Mutating a minibinder against SPT4

The target was transcription elongation factor SPT4 from Debaryomyces hansenii.

Target sequence: MSARSERACMLCGIIQPFRKFVDFGCPNCESVLHFQDNEDNQVQDCTSPSFEGLVALGDETKSPGGERLRIDSFVAGLYAVKINGKLPPHIIGDLADQNISYRPRDGSAED

Starting binder sequence: DENYIYWYDKKDDIYIEIDLSKGYLIIYALNKKLFRKALDKSDEIFYKNFSNDEEDKRKYKRLKKLMLKVR

Here is the predicted structure of the unmutated complex.
């Protein structure tokens, strides 16, 4: 039995335990990804336990490092630089319907 | 700028940026082993350059706590 598992949100990069995603959703992306709508598959599919590079952001809602990590007004927390995995195609489609362009954080230039 | 430090280790590809006035700490490393090394280096840099201000110490320690909560 795994005691805990840290995961990175594939959209914003925030790192938190799987249980926090399930219980409280994503601090940045809940209005878009809707983790709290009781879809455990959603958390498993839209977060990744495999990530590289760590960035801590302070308590301020703005970060000058946002351009490098594509973070403008994210909550304070710990963020992954590279995340292994991509959002599922149906989620990407839902984002596109909302005029949200998804760029995977996996180091791929194709996306 | 007095509240800003940038440090880069080309050999290990470790990047450290500390800006306490804007409230951020960026530490990049390729893997967890190198990240732990980068955390130690960040402490060295911080305490050499910013140790005279208790508010700065609190900000830095808080930012480090966020990193350590990765667990």
């Amino acid at each position: 039995m795994s005691a805990r598992s840290e995961r990175a949100c594939m959209l914003c990069g925030i790192i938190q335990p799987f249980r926090k995603f399930v219980d409280f959703g994503c601090p940045n992306c809940e209005s878009v990804l809707h983790f709290q709508d009781n879809e455990d598959n959603q958390v498993q599919d839209c977060t990744s336990p495999s990530f590289e590079g760590l960035v801590a952001l302070g308590d301020e809602t703005k970060s000058p490092g946002g351009e490098r990590l594509r973070i403008d007004s994210f909550v304070a927390g710990l963020y992954a630089v590279k995340i292994n995995g991509k959002l599922p195609p149906h989620i990407i489609g839902d984002l596109a319907d909302q005029n949200i362009s998804y760029r995977p954080r996996d180091g791929s230039a194709e996306d | 700028d007095e509240n800003y430090i940038y440090w880069y280790d080309k050999k290990d590809d470790i990047y450290i940026e500390i800006d306490l006035s804007k409230g951020y700490l960026i530490i990049y490393a390729l893997n967890k082993k190198l990240f732990r090394k980068a955390l130690d280096k960040s402490d060295e840099i911080f305490y050499k350059n910013f140790s005279n201000d208790e508010e700065d110490k609190r900000k830095y320690k808080r930012l480090k706590k966020l990193m350590l909560k990765v667990r």

All structures and effects described here were predicted by computer, and none was confirmed by experiment.

1. R62N in the binder was predicted to be about equivalent to the starting design, which remained the reference. In the binder's second helix, R62 had rested against target D59 and formed a salt bridge with it. Neutral asparagine cannot pair charges, so the bridge may have been dispensable, although the mutant could not be placed reliably on the target.

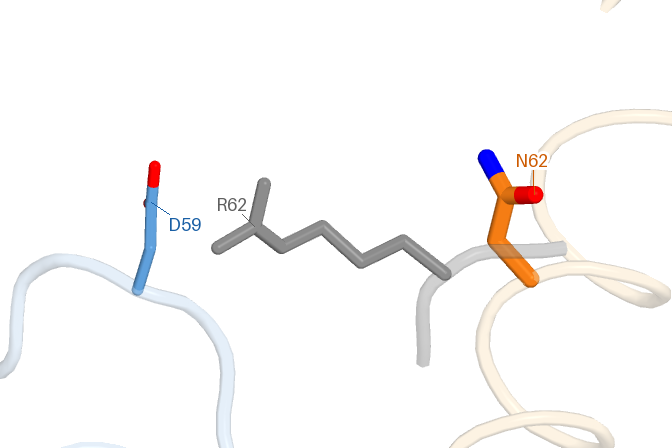
Binder mutation R62N is shown with target D59, with the old side chain in gray, the new one in orange and the target residue in blue. These views use one predicted model apiece and draw its polar contacts as dashes; the discussion ignores those that don't recur across predictions.

2. Under L25M, I26W and L66M, predicted affinity went down. In the binder's third strand, L25 had shared a backbone hydrogen bond with target A56 and I26 had packed against target V55, while helical L66 only grazed the target. Tryptophan may have been too bulky for the paired strands, but the new binding mode was uncertain and the mutations were not tested separately.

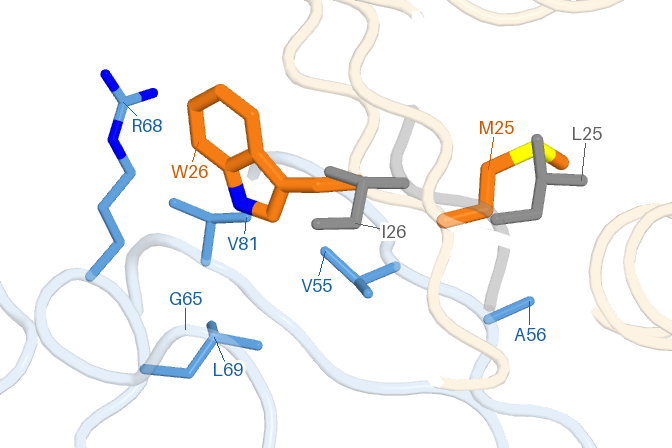
Binder mutations I26W and L25M are shown with target V55, A56, L69 and V81.

3. K22Y was expected to leave affinity about intact. Like the lysine, the tyrosine in this loop lay against target P64. The binder shifted, gaining contacts from its Y24, I26 and Y28 to target G65, L69 and E52 respectively, while its Y28 left target V81 and its M67 left target A56. These gains and losses may have cancelled.

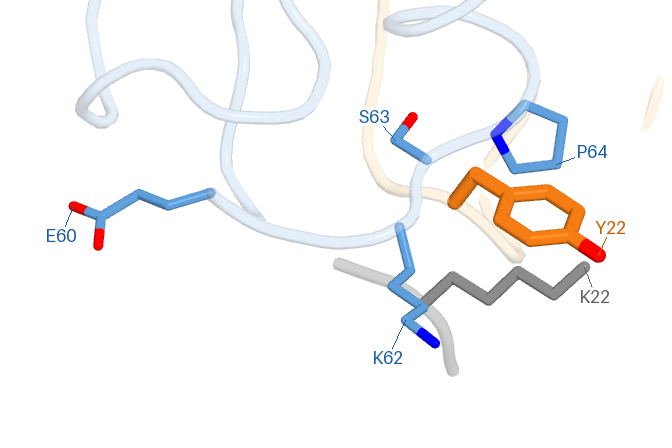
Binder mutation K22Y is shown with target E60, K62, S63 and P64.

4. There was reason to expect that A29Y made binding weaker. The loop alanine had only brushed target E52 and G53, and the mutant had no dependable placement. One possible reading is that an aromatic ring did not fit so near the end of the binder's third strand.

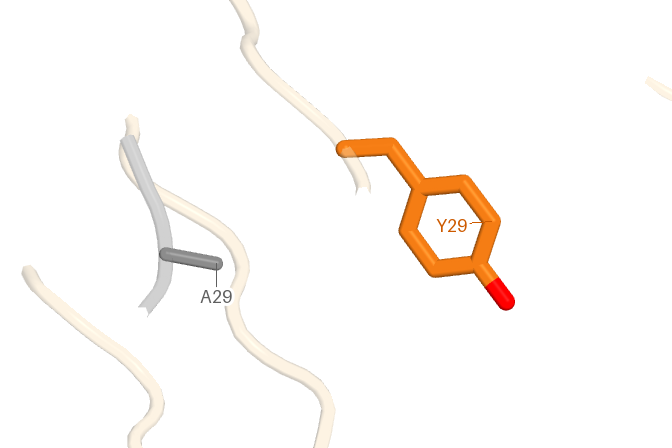
Binder mutation A29Y is shown with the old binder laid onto the new pose.

5. Against the reference, L66F was predicted to bind more weakly. Binder L66 had lightly touched target L57, A76, G77 and L78. A larger hydrophobic side chain can tighten such loose packing, but no clear binding mode emerged here, perhaps because the rigid ring did not match the space.

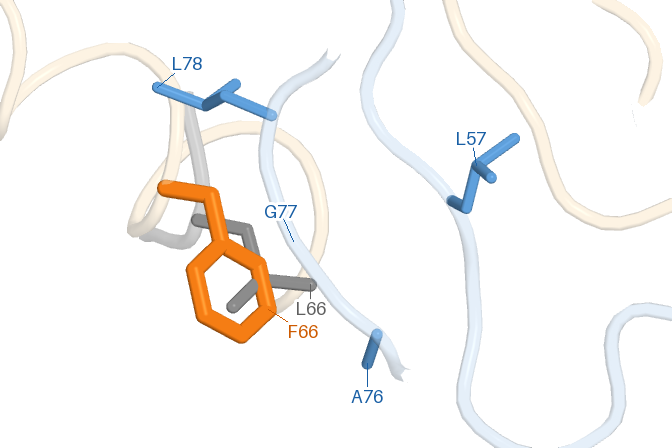
Binder mutation L66F is shown with target L57, A76, G77 and L78.

6. Under K22V, A29Y and L30R, computed affinity fell. Binder K22 had leaned on target P64, while binder A29 and L30 had skimmed target E52. The new contacts could not be established. Since A29Y had been unfavorable alone, it may have been enough to explain the loss.

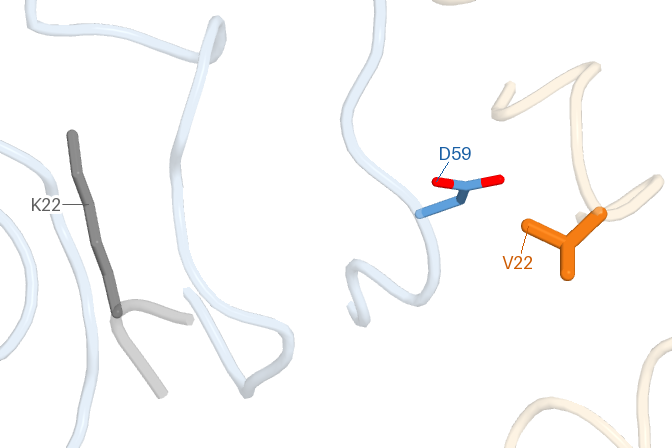
Binder mutation K22V is shown with target D59, with the old binder laid onto the new pose.

7. R62K with K69R was expected to raise affinity, and this mutant became the reference. Binder position 62 lost its steady hold on target D59. Where K69 had hardly reached target E6, R69 formed a salt bridge with it and a hydrogen bond to the backbone of target I15, a dual role suited to arginine's branched, charged tip. The binder also shifted, moving its Y28 from target V81 onto target E52 and G53. The arginine is a plausible cause of the gain, but neither mutation was tried alone.

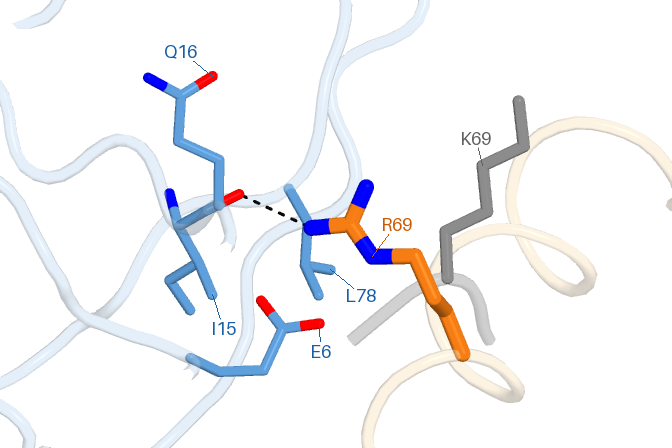
Binder mutation K69R is shown with target E6, I15, Q16 and L78.

8. There was reason to expect that K22Y, M67P and V70F made binding far weaker. Binder K22 had contacted target T61 and P64, binder M67 had covered target L54, V55 and A56, and binder V70 had met target L54 and L78. No reliable complex emerged. Proline lacks the backbone hydrogen a helix needs and may have distorted this one, although the phenylalanine could also have contributed.

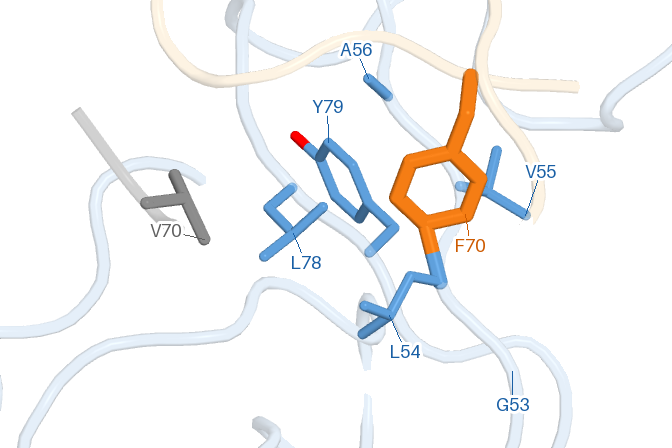
Binder mutation V70F is shown with target L54, A56 and L78, with the old binder laid onto the new pose.

9. K32Q was modelled as roughly equivalent to the reference and was not kept. In the binder's first helix, K32 had grazed target M1 and S2, and the glutamine settled against M1. Binder K22 gained a backbone hydrogen bond to target K62, and binder Y28 returned to target V81. Binder R69, however, lost its bonds to target E6 and I15 and approached the like charge of target K20, possibly offsetting those gains.

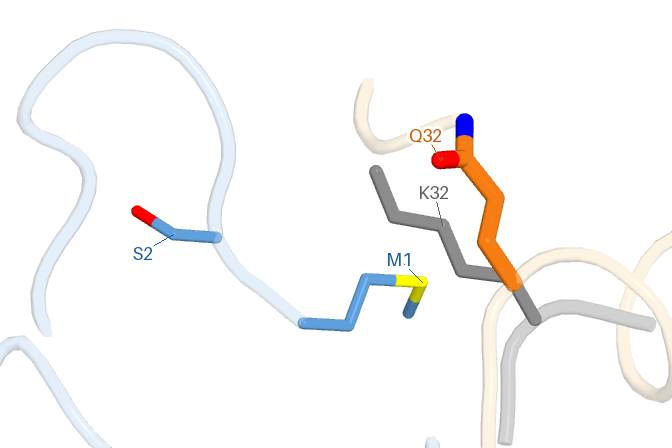
Binder mutation K32Q is shown with target M1 and S2.

10. Under M67F, predicted affinity dropped. The phenylalanine kept methionine's contacts with target L54 and A56 but exchanged target V55 for L78, while binder V70 lost its own contact with L78. The stiff ring may have displaced its helical neighbor, a cost that a new backbone bond from binder K22 to target K62 apparently did not repay.

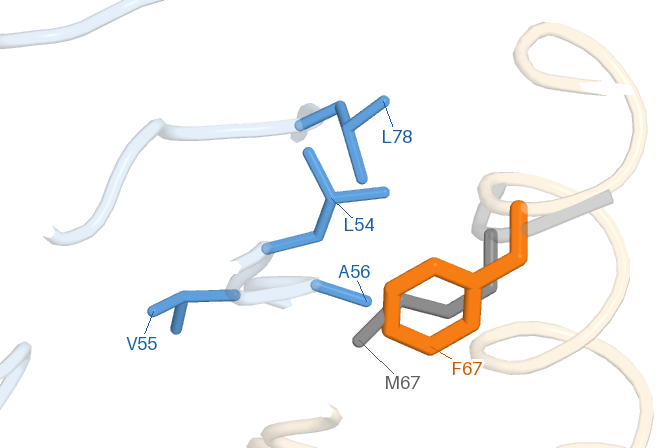
Binder mutation M67F is shown with target L54, V55, A56 and L78.

11. V70M was expected to raise affinity greatly, and it joined R62K and K69R in the reference. Near the end of the second helix, valine had reached target L54 and L78. Methionine kept both and extended to target E6 and F51. Its longer, flexible side chain probably covered nonpolar surface beyond the reach of valine, which also tends to suit helices less well.

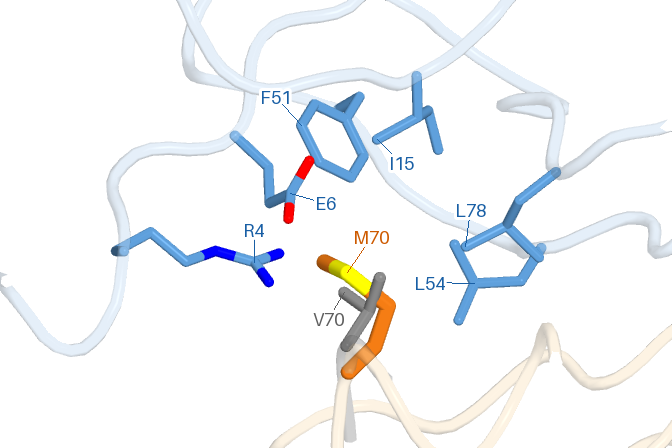
Binder mutation V70M is shown with target E6, F51, L54 and L78.

12. There was reason to expect that I26T with Y28N made binding neither much stronger nor much weaker. The smaller T26 kept target V55 but let go of target L69, and N28 kept target G53 but lost the hydrogen bond and packing with target E52. A salt bridge from binder K62 to target D59, present in this reference, also disappeared. New bonds from the backbone of binder L20 and S21 to target R68 may have compensated.

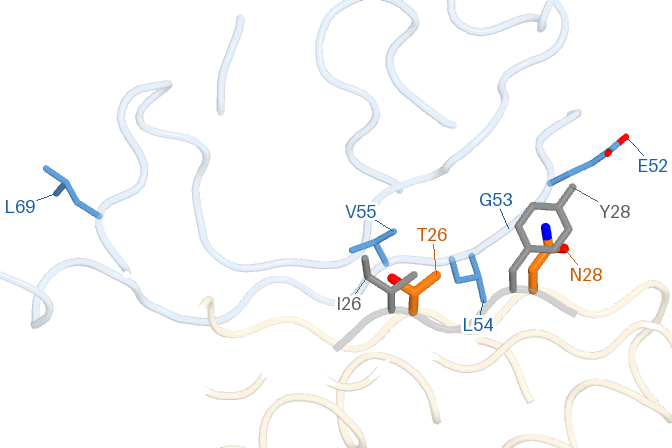
Binder mutations I26T and Y28N are shown with target E52, G53, V55 and L69.

13. I26T alone was predicted to be about equal to the reference. Threonine again held target V55 without reaching target L69. Binder Y24 came to lie on V55, and the backbone of binder K22 and G23 bonded to target T61, suggesting that the contact with L69 was minor or replaceable.

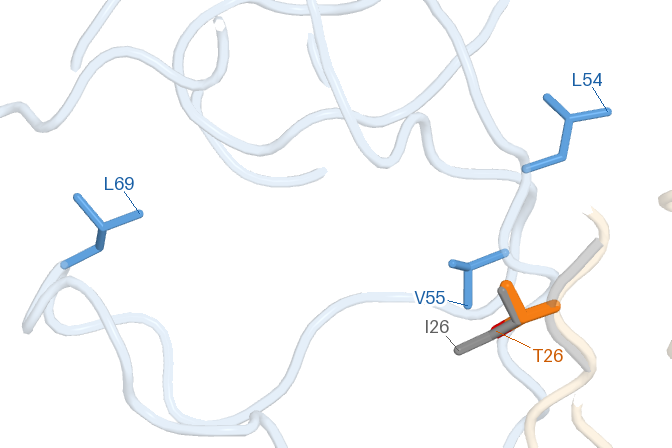
Binder mutation I26T is shown with target L54, V55 and L69.

14. Under S21Y and I26T, computed affinity held about steady, and the reference was unchanged. The loop serine had scarcely met target E60, and tyrosine found no lasting partner, so its bulk seemed to add little. T26 behaved as before. Binder Y28 lost its hydrogen bond to target E52, while binder G23, Y24 and K32 picked up target T61, V55 and R4 respectively.

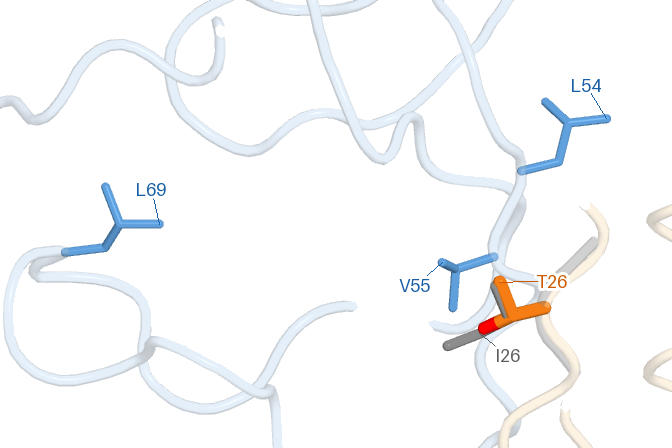
Binder mutation I26T is shown beside target L54, V55 and L69.

15. I5Y, Y28N and L34Y together were expected to raise affinity, and all were carried into the reference. Binder positions 5, in the first strand, and 34, in the first helix, made no consistent contact with the target before or after. N28 stayed on target G53 and gave up tyrosine's contacts with target E52. The contacts did not explain the gain, and no single mutation could be credited.

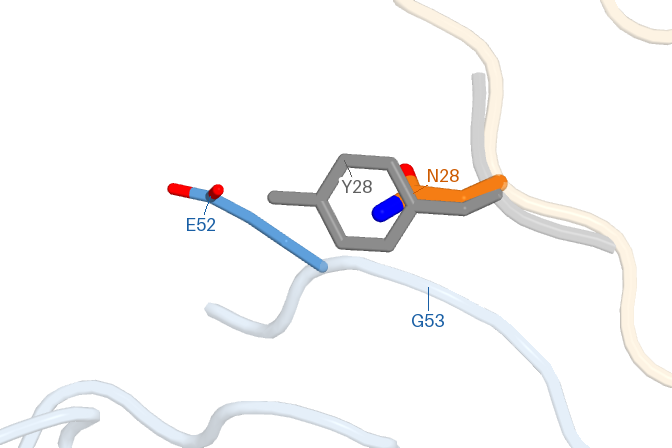
Binder mutation Y28N is shown with target E52 and G53.

16. There was reason to expect that K32P, K64I and M67L made binding far weaker. Binder positions 32 and 64 had no stable target partner in either design. L67 retained target L54, A56 and L78 but lost V55, as phenylalanine had. Binder R69 also lost its salt bridge to target E6, although binder K22 and Y24 gained contacts. Branched leucine may have seated the helix less well, but the other mutations could have shared responsibility.

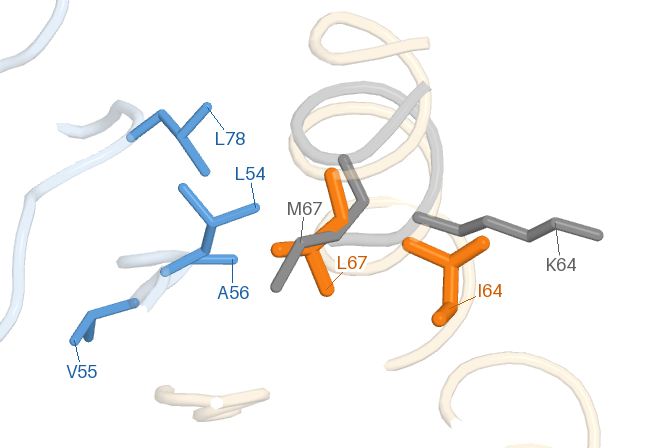
Binder mutations M67L and K64I are shown with target L54, V55, A56 and L78.

The best design overall was mutant 15, carrying I5Y, Y28N, L34Y, R62K, K69R and V70M. It was predicted to bind far better than the starting design, with moderate confidence in its modelled interface.

Final binder sequence: DENYYYWYDKKDDIYIEIDLSKGYLIINALNKKYFRKALDKSDEIFYKNFSNDEEDKRKYKKLKKLMLRMR

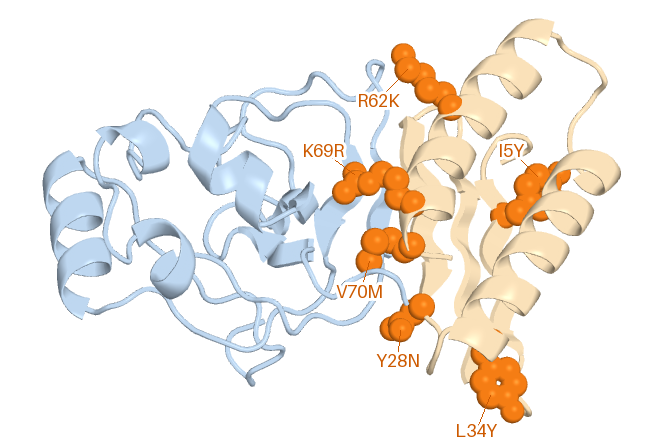
The whole final complex is shown with the target in pale blue, the binder in pale orange and the side chains that differ from the start as orange spheres.

For this target, the predictions favored a binder strand that paired through its backbone, joining binder G23, L25 and I27 to target G58, A56 and L54. Smaller polar side chains were tolerated at binder positions 26 and 28. Beside the strand, hydrophobic binder residues F35, L63, L66, M67 and M70 covered a patch formed largely by target F51, L54, A56, L57 and L78. Flexible methionine was the best residue tried at binder positions 67 and 70, with V70M giving the clearest gain.

Around that patch, the predictions favored positive side chains facing acidic ones, with binder R69 at target E6 and binder R58 at target E60, although neither was tested alone and the charge at binder position 62 seemed dispensable. They argued against aromatic rings at binder positions 29, 66 and 67. Tryptophan at 26, leucine at 67, phenylalanine at 70 and prolines in the binder's helices also looked best avoided, though that evidence came only from combined mutations.